Interviewer: The target is cytochrome C from Campylobacterota, with this sequence: MKKVIGAVALSLLISMSIPTNSMAGVKKGQRLYKKHFYKKCKFSGVMFARNHLQAEWEEIYETGKFPQEAKNICPNLAIETIKEEWWKEIYAYAVKYAKDGVPPNGCND

The starting minibinder is: SEEAVREVIAEFAATVKRNPDMDFEDLLGSIAREIRRLGLDLDRIIELANPVYVEYAPNADAEEDQ

The two are predicted to dock like this:
Amino acid sequence: MKKVIGAVALSLLISMSIPTNSMAGVKKGQRLYKKHFYKKCKFSGVMFARNHLQAEWEEIYETGKFPQEAKNICPNLAIETIKEEWWKEIYAYAVKYAKDGVPPNGCND
Amino acid sequence: SEEAVREVIAEFAATVKRNPDMDFEDLLGSIAREIRRLGLDLDRIIELANPVYVEYAPNADAEEDQ
Repeated sequence: MKKVIGAVALSLLISMSIPTNSMAGVKKGQRLYKKHFYKKCKFSGVMFARNHLQAEWEEIYETGKFPQEAKNICPNLAIETIKEEWWKEIYAYAVKYAKDGVPPNGCND
Repeated sequence: SEEAVREVIAEFAATVKRNPDMDFEDLLGSIAREIRRLGLDLDRIIELANPVYVEYAPNADAEEDQ
């Protein structure tokens, strides 16, 4: 008998509880973009993230298409070298700075 | 105006050179007041600031994943 755990619901609850990695996920995603994307893409992670609205990024991620969309935005990216656990962190970063997301430090007046 | 955009980008460039380890988001924050004051388009500024950041930002190799 296989036990199936509803990870989606647990993920939402974890993001609202006392997580060690909710805001850390965005920070880690920022660092991962800088280390693995930036030099191959030749544009900042903010520019990468602003390719989509937050809802669009969420749908892309939930449908398993985030690595392919990253490759579409950055053809030089070697997505096969990106560890599976890193994609969720890069996703968190992209959502935060999405086109309708948080602008840098008060630029949204 | 074009001149206002040019001046803000020049200030950004100077800031990047002084702070090569600072992240792009934080460097944009250093000019955020000027962007607001001058009513500049944030998307336009990001597009123009990005190549400046790429040109000047990395002073040291990032630590490579092991």

Designer: All structures and outcomes here are computed, not measured, with each effect judged by comparing predicted interfaces.

Interviewer: The first trial is F24→L + L28→Y + A62→K, in the binder's second helix and tail. What do the old residues touch?

Designer: Nothing identifiable, since the starting design, our baseline, has no reliable placement on the target. The combination is predicted to be harmful, and the variant is just as unplaced.

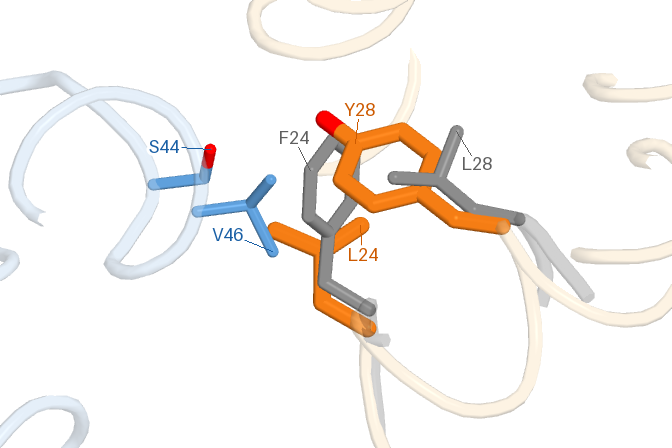
F24→L + L28→Y near target S44 and V46, with the old binder overlaid on the new pose; old side chains are gray, new ones orange and target residues blue. Throughout, dashed lines are the polar contacts of just the one model drawn; the text follows the consensus of the predictions, so the two can differ.

Interviewer: What about E25→R alone, reversing a charge on the second helix?

Designer: It is computed to be unfavorable. Neither side chain has dependable contacts to explain why.

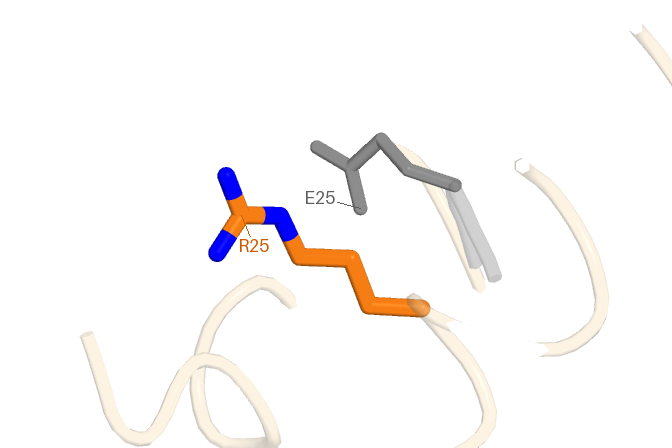
E25→R with the old binder overlaid on the new pose and no target residue close enough to draw.

Interviewer: And F24→V + L28→M + A62→S, with a smaller side chain at 24 and a more flexible one at 28?

Designer: That set is predicted to be harmful, and the binding mode stays uncertain.

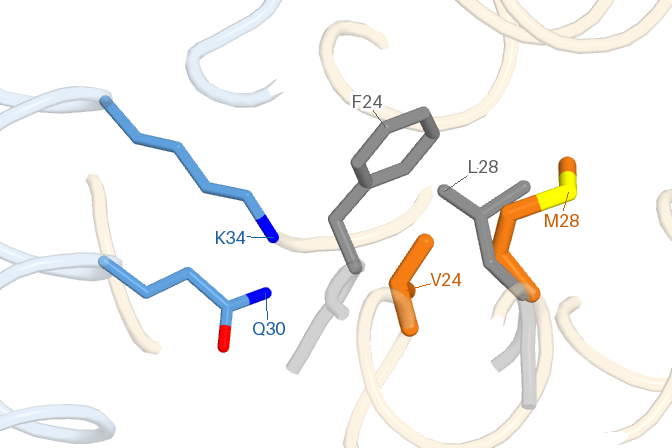
F24→V + L28→M near target Q30 and K34, with the old binder overlaid on the new pose.

Interviewer: R36→K + Y53→L keeps a charge on the second helix and removes an aromatic ring from the third. How does it fare?

Designer: The pair is computed to be unfavorable. With no trustworthy pose, I can't tie that to a contact.

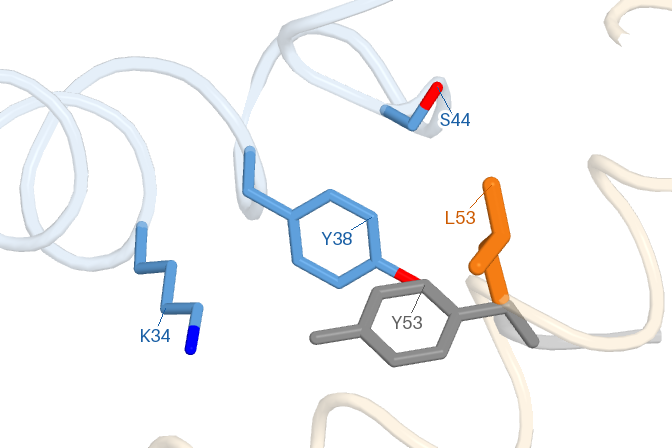
Y53→L with target K34, Y38 and S44.

Interviewer: D23→N + D43→Y removes acids from the loop before the second helix and from the third helix. What happens?

Designer: Losing them this way is predicted to be harmful, and the binder still finds no definite site.

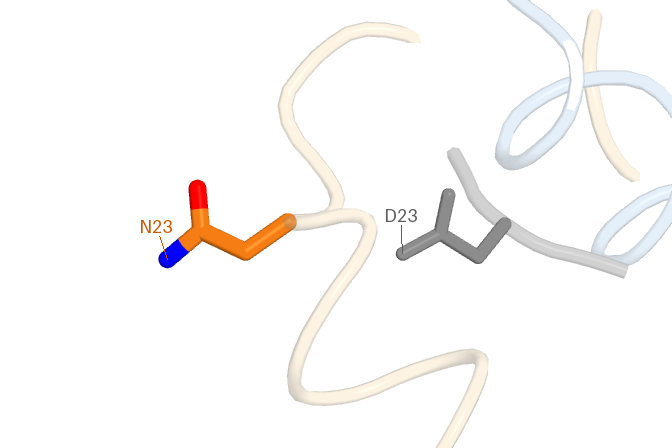
D23→N with the old binder overlaid on the new pose and no target residue within drawing range.

Interviewer: How about F24→Y + R36→Y + I46→L, adding tyrosines to the second helix and reshaping a hydrophobic side chain on the third?

Designer: Together they are computed to be unfavorable, again without a credible interface to inspect.

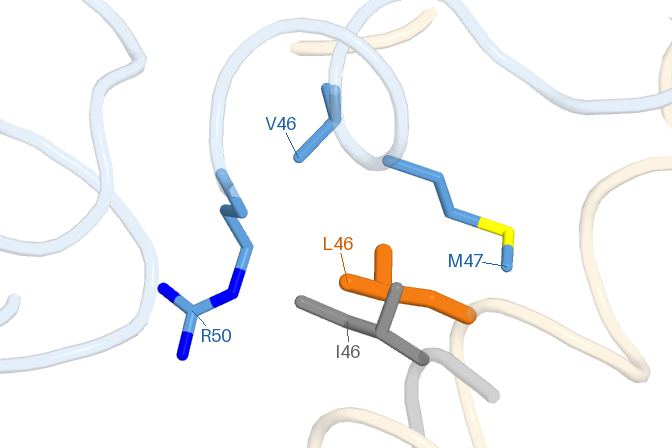
I46→L with target V46, M47 and R50.

Interviewer: E25→D + G29→E + V54→E + E63→D makes the second and third helices more acidic and shortens an acid in the tail. The result?

Designer: It is predicted to be harmful. The placement remains unresolved, so I can't single out a cause.

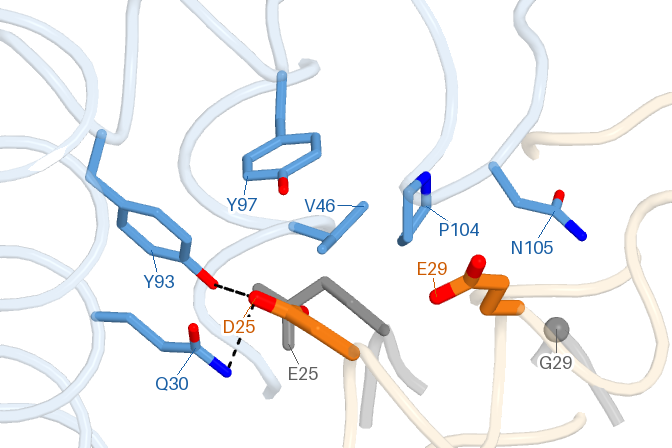
E25→D + G29→E with target Q30, V46, Y93, Y97, P104 and N105.

Interviewer: And neutralizing acids on those helices, with E25→M + A32→S + E47→Q?

Designer: This is computed to be unfavorable too, with no settled pose.

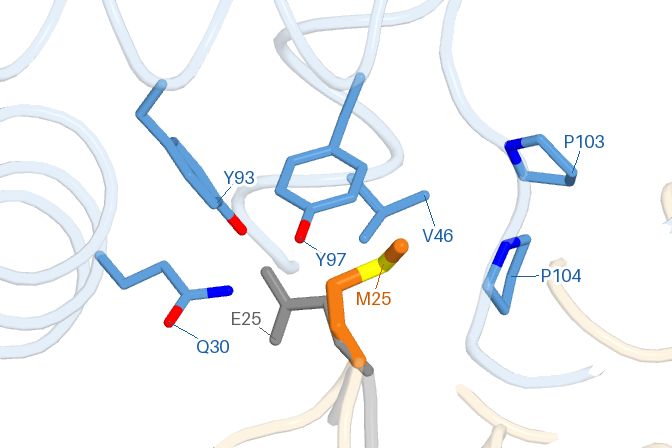
E25→M with target Q30, V46, Y93, Y97, P103 and P104.

Interviewer: What does N50→K do, putting a positive charge on the third helix?

Designer: The lysine is predicted to be harmful, though no reliable contacts show why. The starting design is still the baseline.

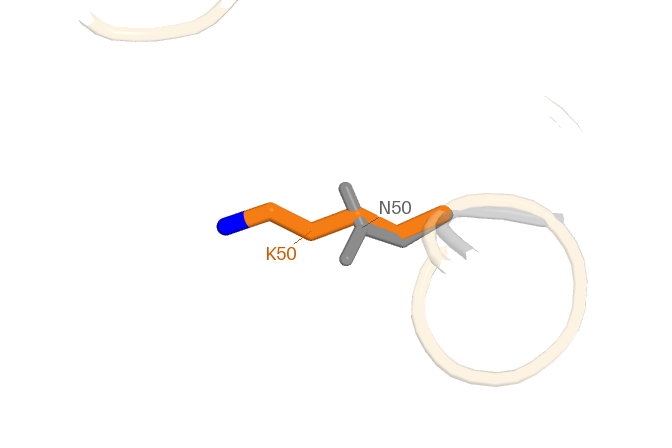
N50→K with the old binder overlaid on the new pose and no target residue near enough to show.

Interviewer: L28→M + N50→D pairs methionine with a negative charge there. Neither old residue has an established partner. What comes of it?

Designer: The pair is predicted to be helpful and becomes the baseline. The binder now has a confident pose. Its M28 rests against target P104, while its D50 lies against target F43, S44 and M47, hydrogen bonding to the side chain and backbone of S44.

Aspartate is a good hydrogen bond acceptor, so it may anchor the helix to that target loop in a way asparagine and lysine don't. Neither mutation is tested alone, however, and M28 also appears in an earlier harmful set.

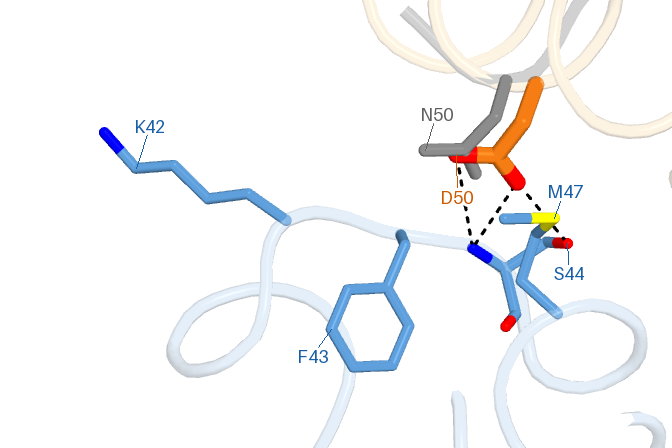
N50→D with target K42, F43, S44 and M47.

Interviewer: Next is E25→R + E47→R + E64→A. What are those glutamates doing?

Designer: E25 hydrogen bonds to target Q30 and Y93 and packs against V46, Y93 and Y97. E47 meets target M47, and E64, in the tail, grazes target K35. The change is computed to be strongly unfavorable, and the confident pose disappears. Removing acids and adding arginines may sit poorly with a lysine-rich target, but the individual effects can't be separated.

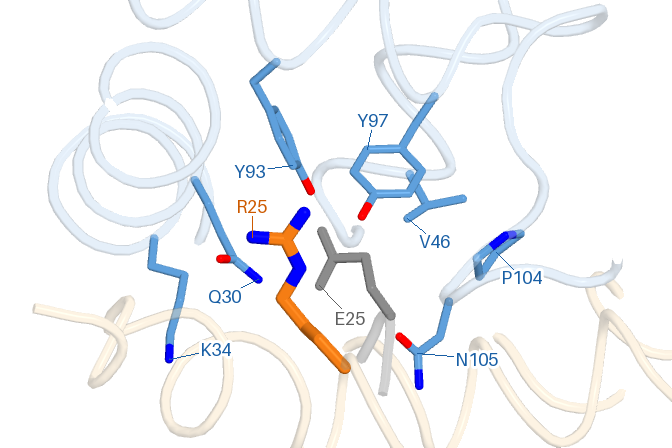
E25→R with target Q30, K34, V46, Y93, Y97, P104 and N105, the variant overlaid on the earlier design's pose.

Interviewer: What about M28→Y + I46→L?

Designer: Binder M28 touches target P104, and binder I46 sits against target M47, R50 and P104. Replacing them is predicted to be harmful, and the pose becomes uncertain. A bulky ring or a differently branched side chain may fit badly around the proline they share.

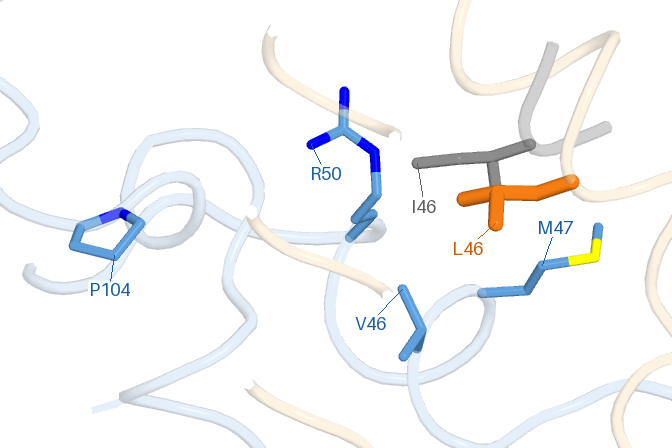
I46→L with target V46, M47, R50 and P104.

Interviewer: And L42→Q + V54→I + A60→I + D61→E?

Designer: On the third helix, L42 brushes target P103 and V54 packs against target Y38. In the tail, A60 and D61 lightly touch target K34 and K39, respectively. The set is computed to be unfavorable and leaves no dependable pose. Crowding near Y38 or a more polar position 42 could be responsible.

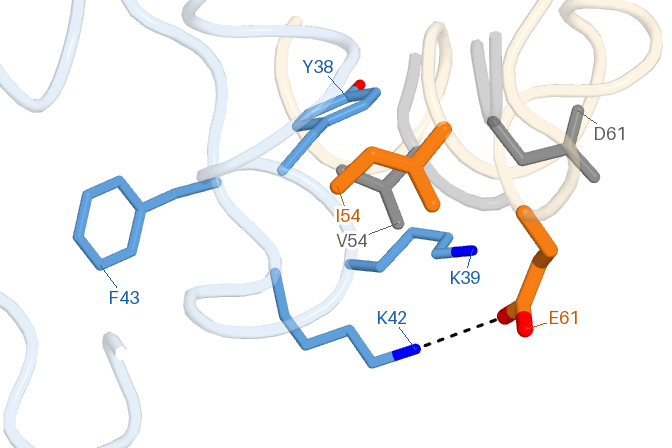
V54→I + D61→E with target Y38, K39, K42 and F43.

Interviewer: How does R6→E + D21→R + E25→R compare with the baseline?

Designer: R6, on the first helix, and D21, in the following loop, have no lasting target contacts. E25 still has its hydrogen bonds to target Q30 and Y93 and its packing. This combination is predicted to be helpful and is carried forward.

R25 packs against target V46, Y97 and P104 and hydrogen bonds to the backbone of V102 and P103. It also bonds to N105, including backbone to backbone. Elsewhere, binder N59 gains a hydrogen bond to target K39, and binder D23 loses its packing on target Q30.

Arginine's long arm and hydrogen bond donors plausibly suit that loop's backbone carbonyls. Yet the same mutation features in harmful trials, so any benefit seems to depend on context, perhaps including E6 and R21, which stay clear of the target.

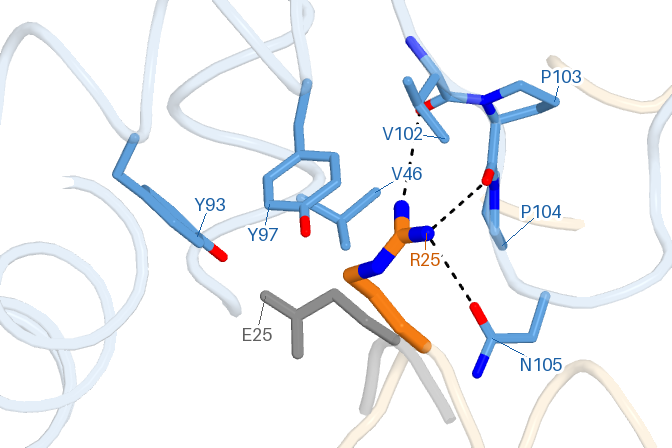
E25→R with target V46, Y93, Y97, V102, P103, P104 and N105.

Interviewer: L38→N makes a residue on the binder's second helix polar. Does the leucine touch anything?

Designer: Nothing on the target consistently. The mutation is computed to be favorable, giving a new baseline. N38 has no steady partner either. Binder D61 gains packing on target K39, while binder D26 loses a hydrogen bond to target N105 and binder I46 loses contact with target M47. Those shifts don't clearly explain the gain, which may be indirect.

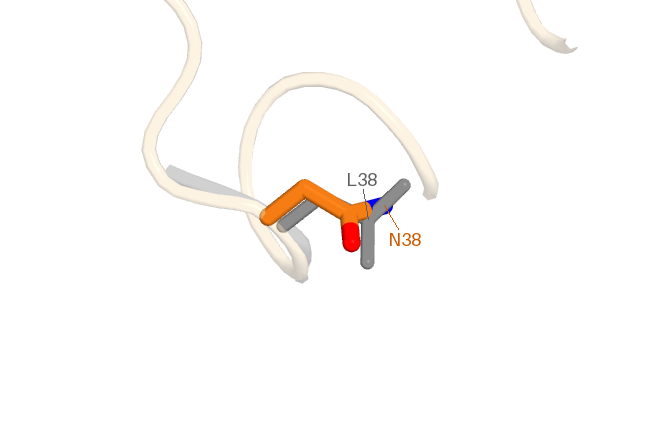
L38→N, with no target residue close enough to draw.

Interviewer: What about D61→E by itself?

Designer: D61 lies against target K34 and K39, forming a salt bridge with K39. Lengthening it is predicted to be harmless, with essentially no change, so the baseline stays. E61 packs on target K34 and Y38 without the bridge. Binder I46 regains target M47, and binder A60 leaves target Y38. That salt bridge therefore looks dispensable.

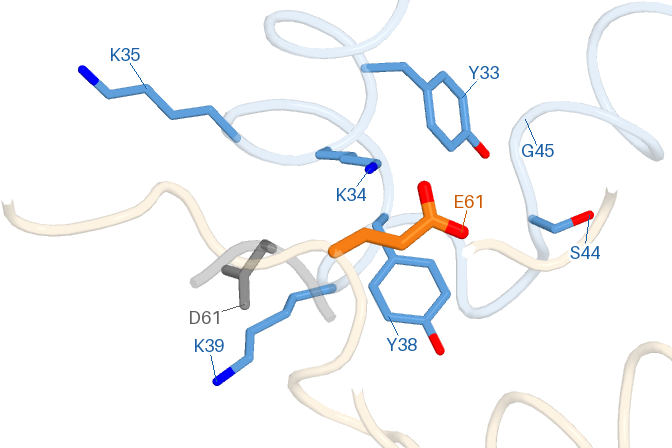
D61→E with target Y33, K34, K35, Y38, K39, S44 and G45.

Interviewer: And T15→I + E47→R + D61→E + E64→A?

Designer: T15, on the first helix, has no regular target contact. E47 rests on target M47, D61 has its contacts with K34 and K39, and E64 just reaches target R31. The set is computed to be favorable and is kept.

I15 remains off the interface, R47 still packs on target M47, and E61 and A64 both meet target K34. Binder D26 and G29 gain hydrogen bonds to target N105, and I46 packs on target M47 again. The binder may be seated better overall, but no single mutation earns the credit. D61→E alone makes little difference, and E47→R + E64→A also belongs to the strongly unfavorable trial.

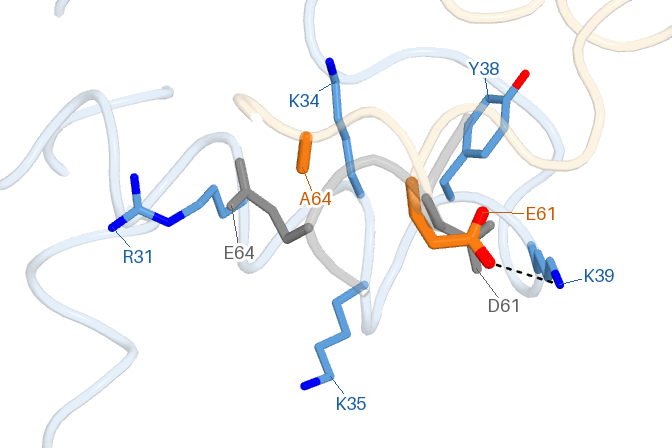
D61→E + E64→A with target R31, K34, K35, Y38 and K39.

Interviewer: Which design comes out best overall?

Designer: That one, with a confident interface and predicted to be far better than the start. It carries R6→E + T15→I + D21→R + E25→R + L28→M + L38→N + E47→R + N50→D + D61→E + E64→A.

Its sequence is: SEEAVEEVIAEFAAIVKRNPRMDFRDLMGSIAREIRRNGLDLDRIIRLADPVYVEYAPNAEAEADQ

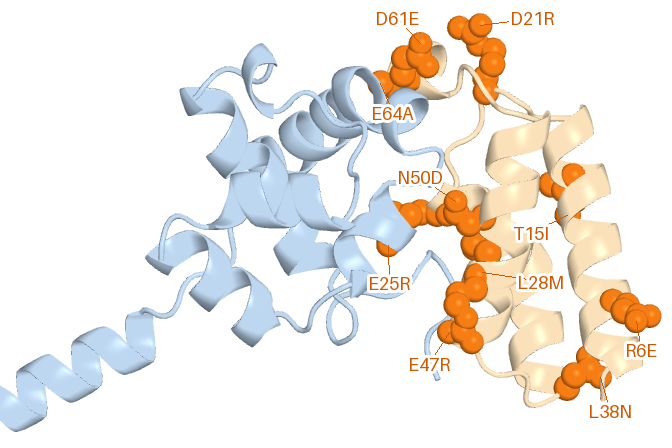
The whole final complex, with the target pale blue, the binder pale orange and side chains that differ from the start as orange spheres.

Interviewer: So what does this target want from a binder?

Designer: The predictions favor gripping two target loops. At the loop around S44, they favor a short acceptor, aspartate, at binder position 50, with binder F24, Y53 and V54 packing nearby and the latter two reaching target Y38.

At the loop from V102 to C107, they favor hydrophobic packing from binder M28, A32, L42 and I46, plus hydrogen bonds from R25, D26, R36 and the backbone of G29. Arginine at 25 is favored only in the right company. Around the edge, binder acids D23, D43 and D65 pair with target K34, R50 and R31, respectively, though their individual worth is untested.

The predictions argue against lysine at binder position 50, tyrosine at 28 together with leucine at 46, and the set that makes 42 polar while enlarging 54 and 60. They also caution against judging a charge swap apart from the mutations that accompany it.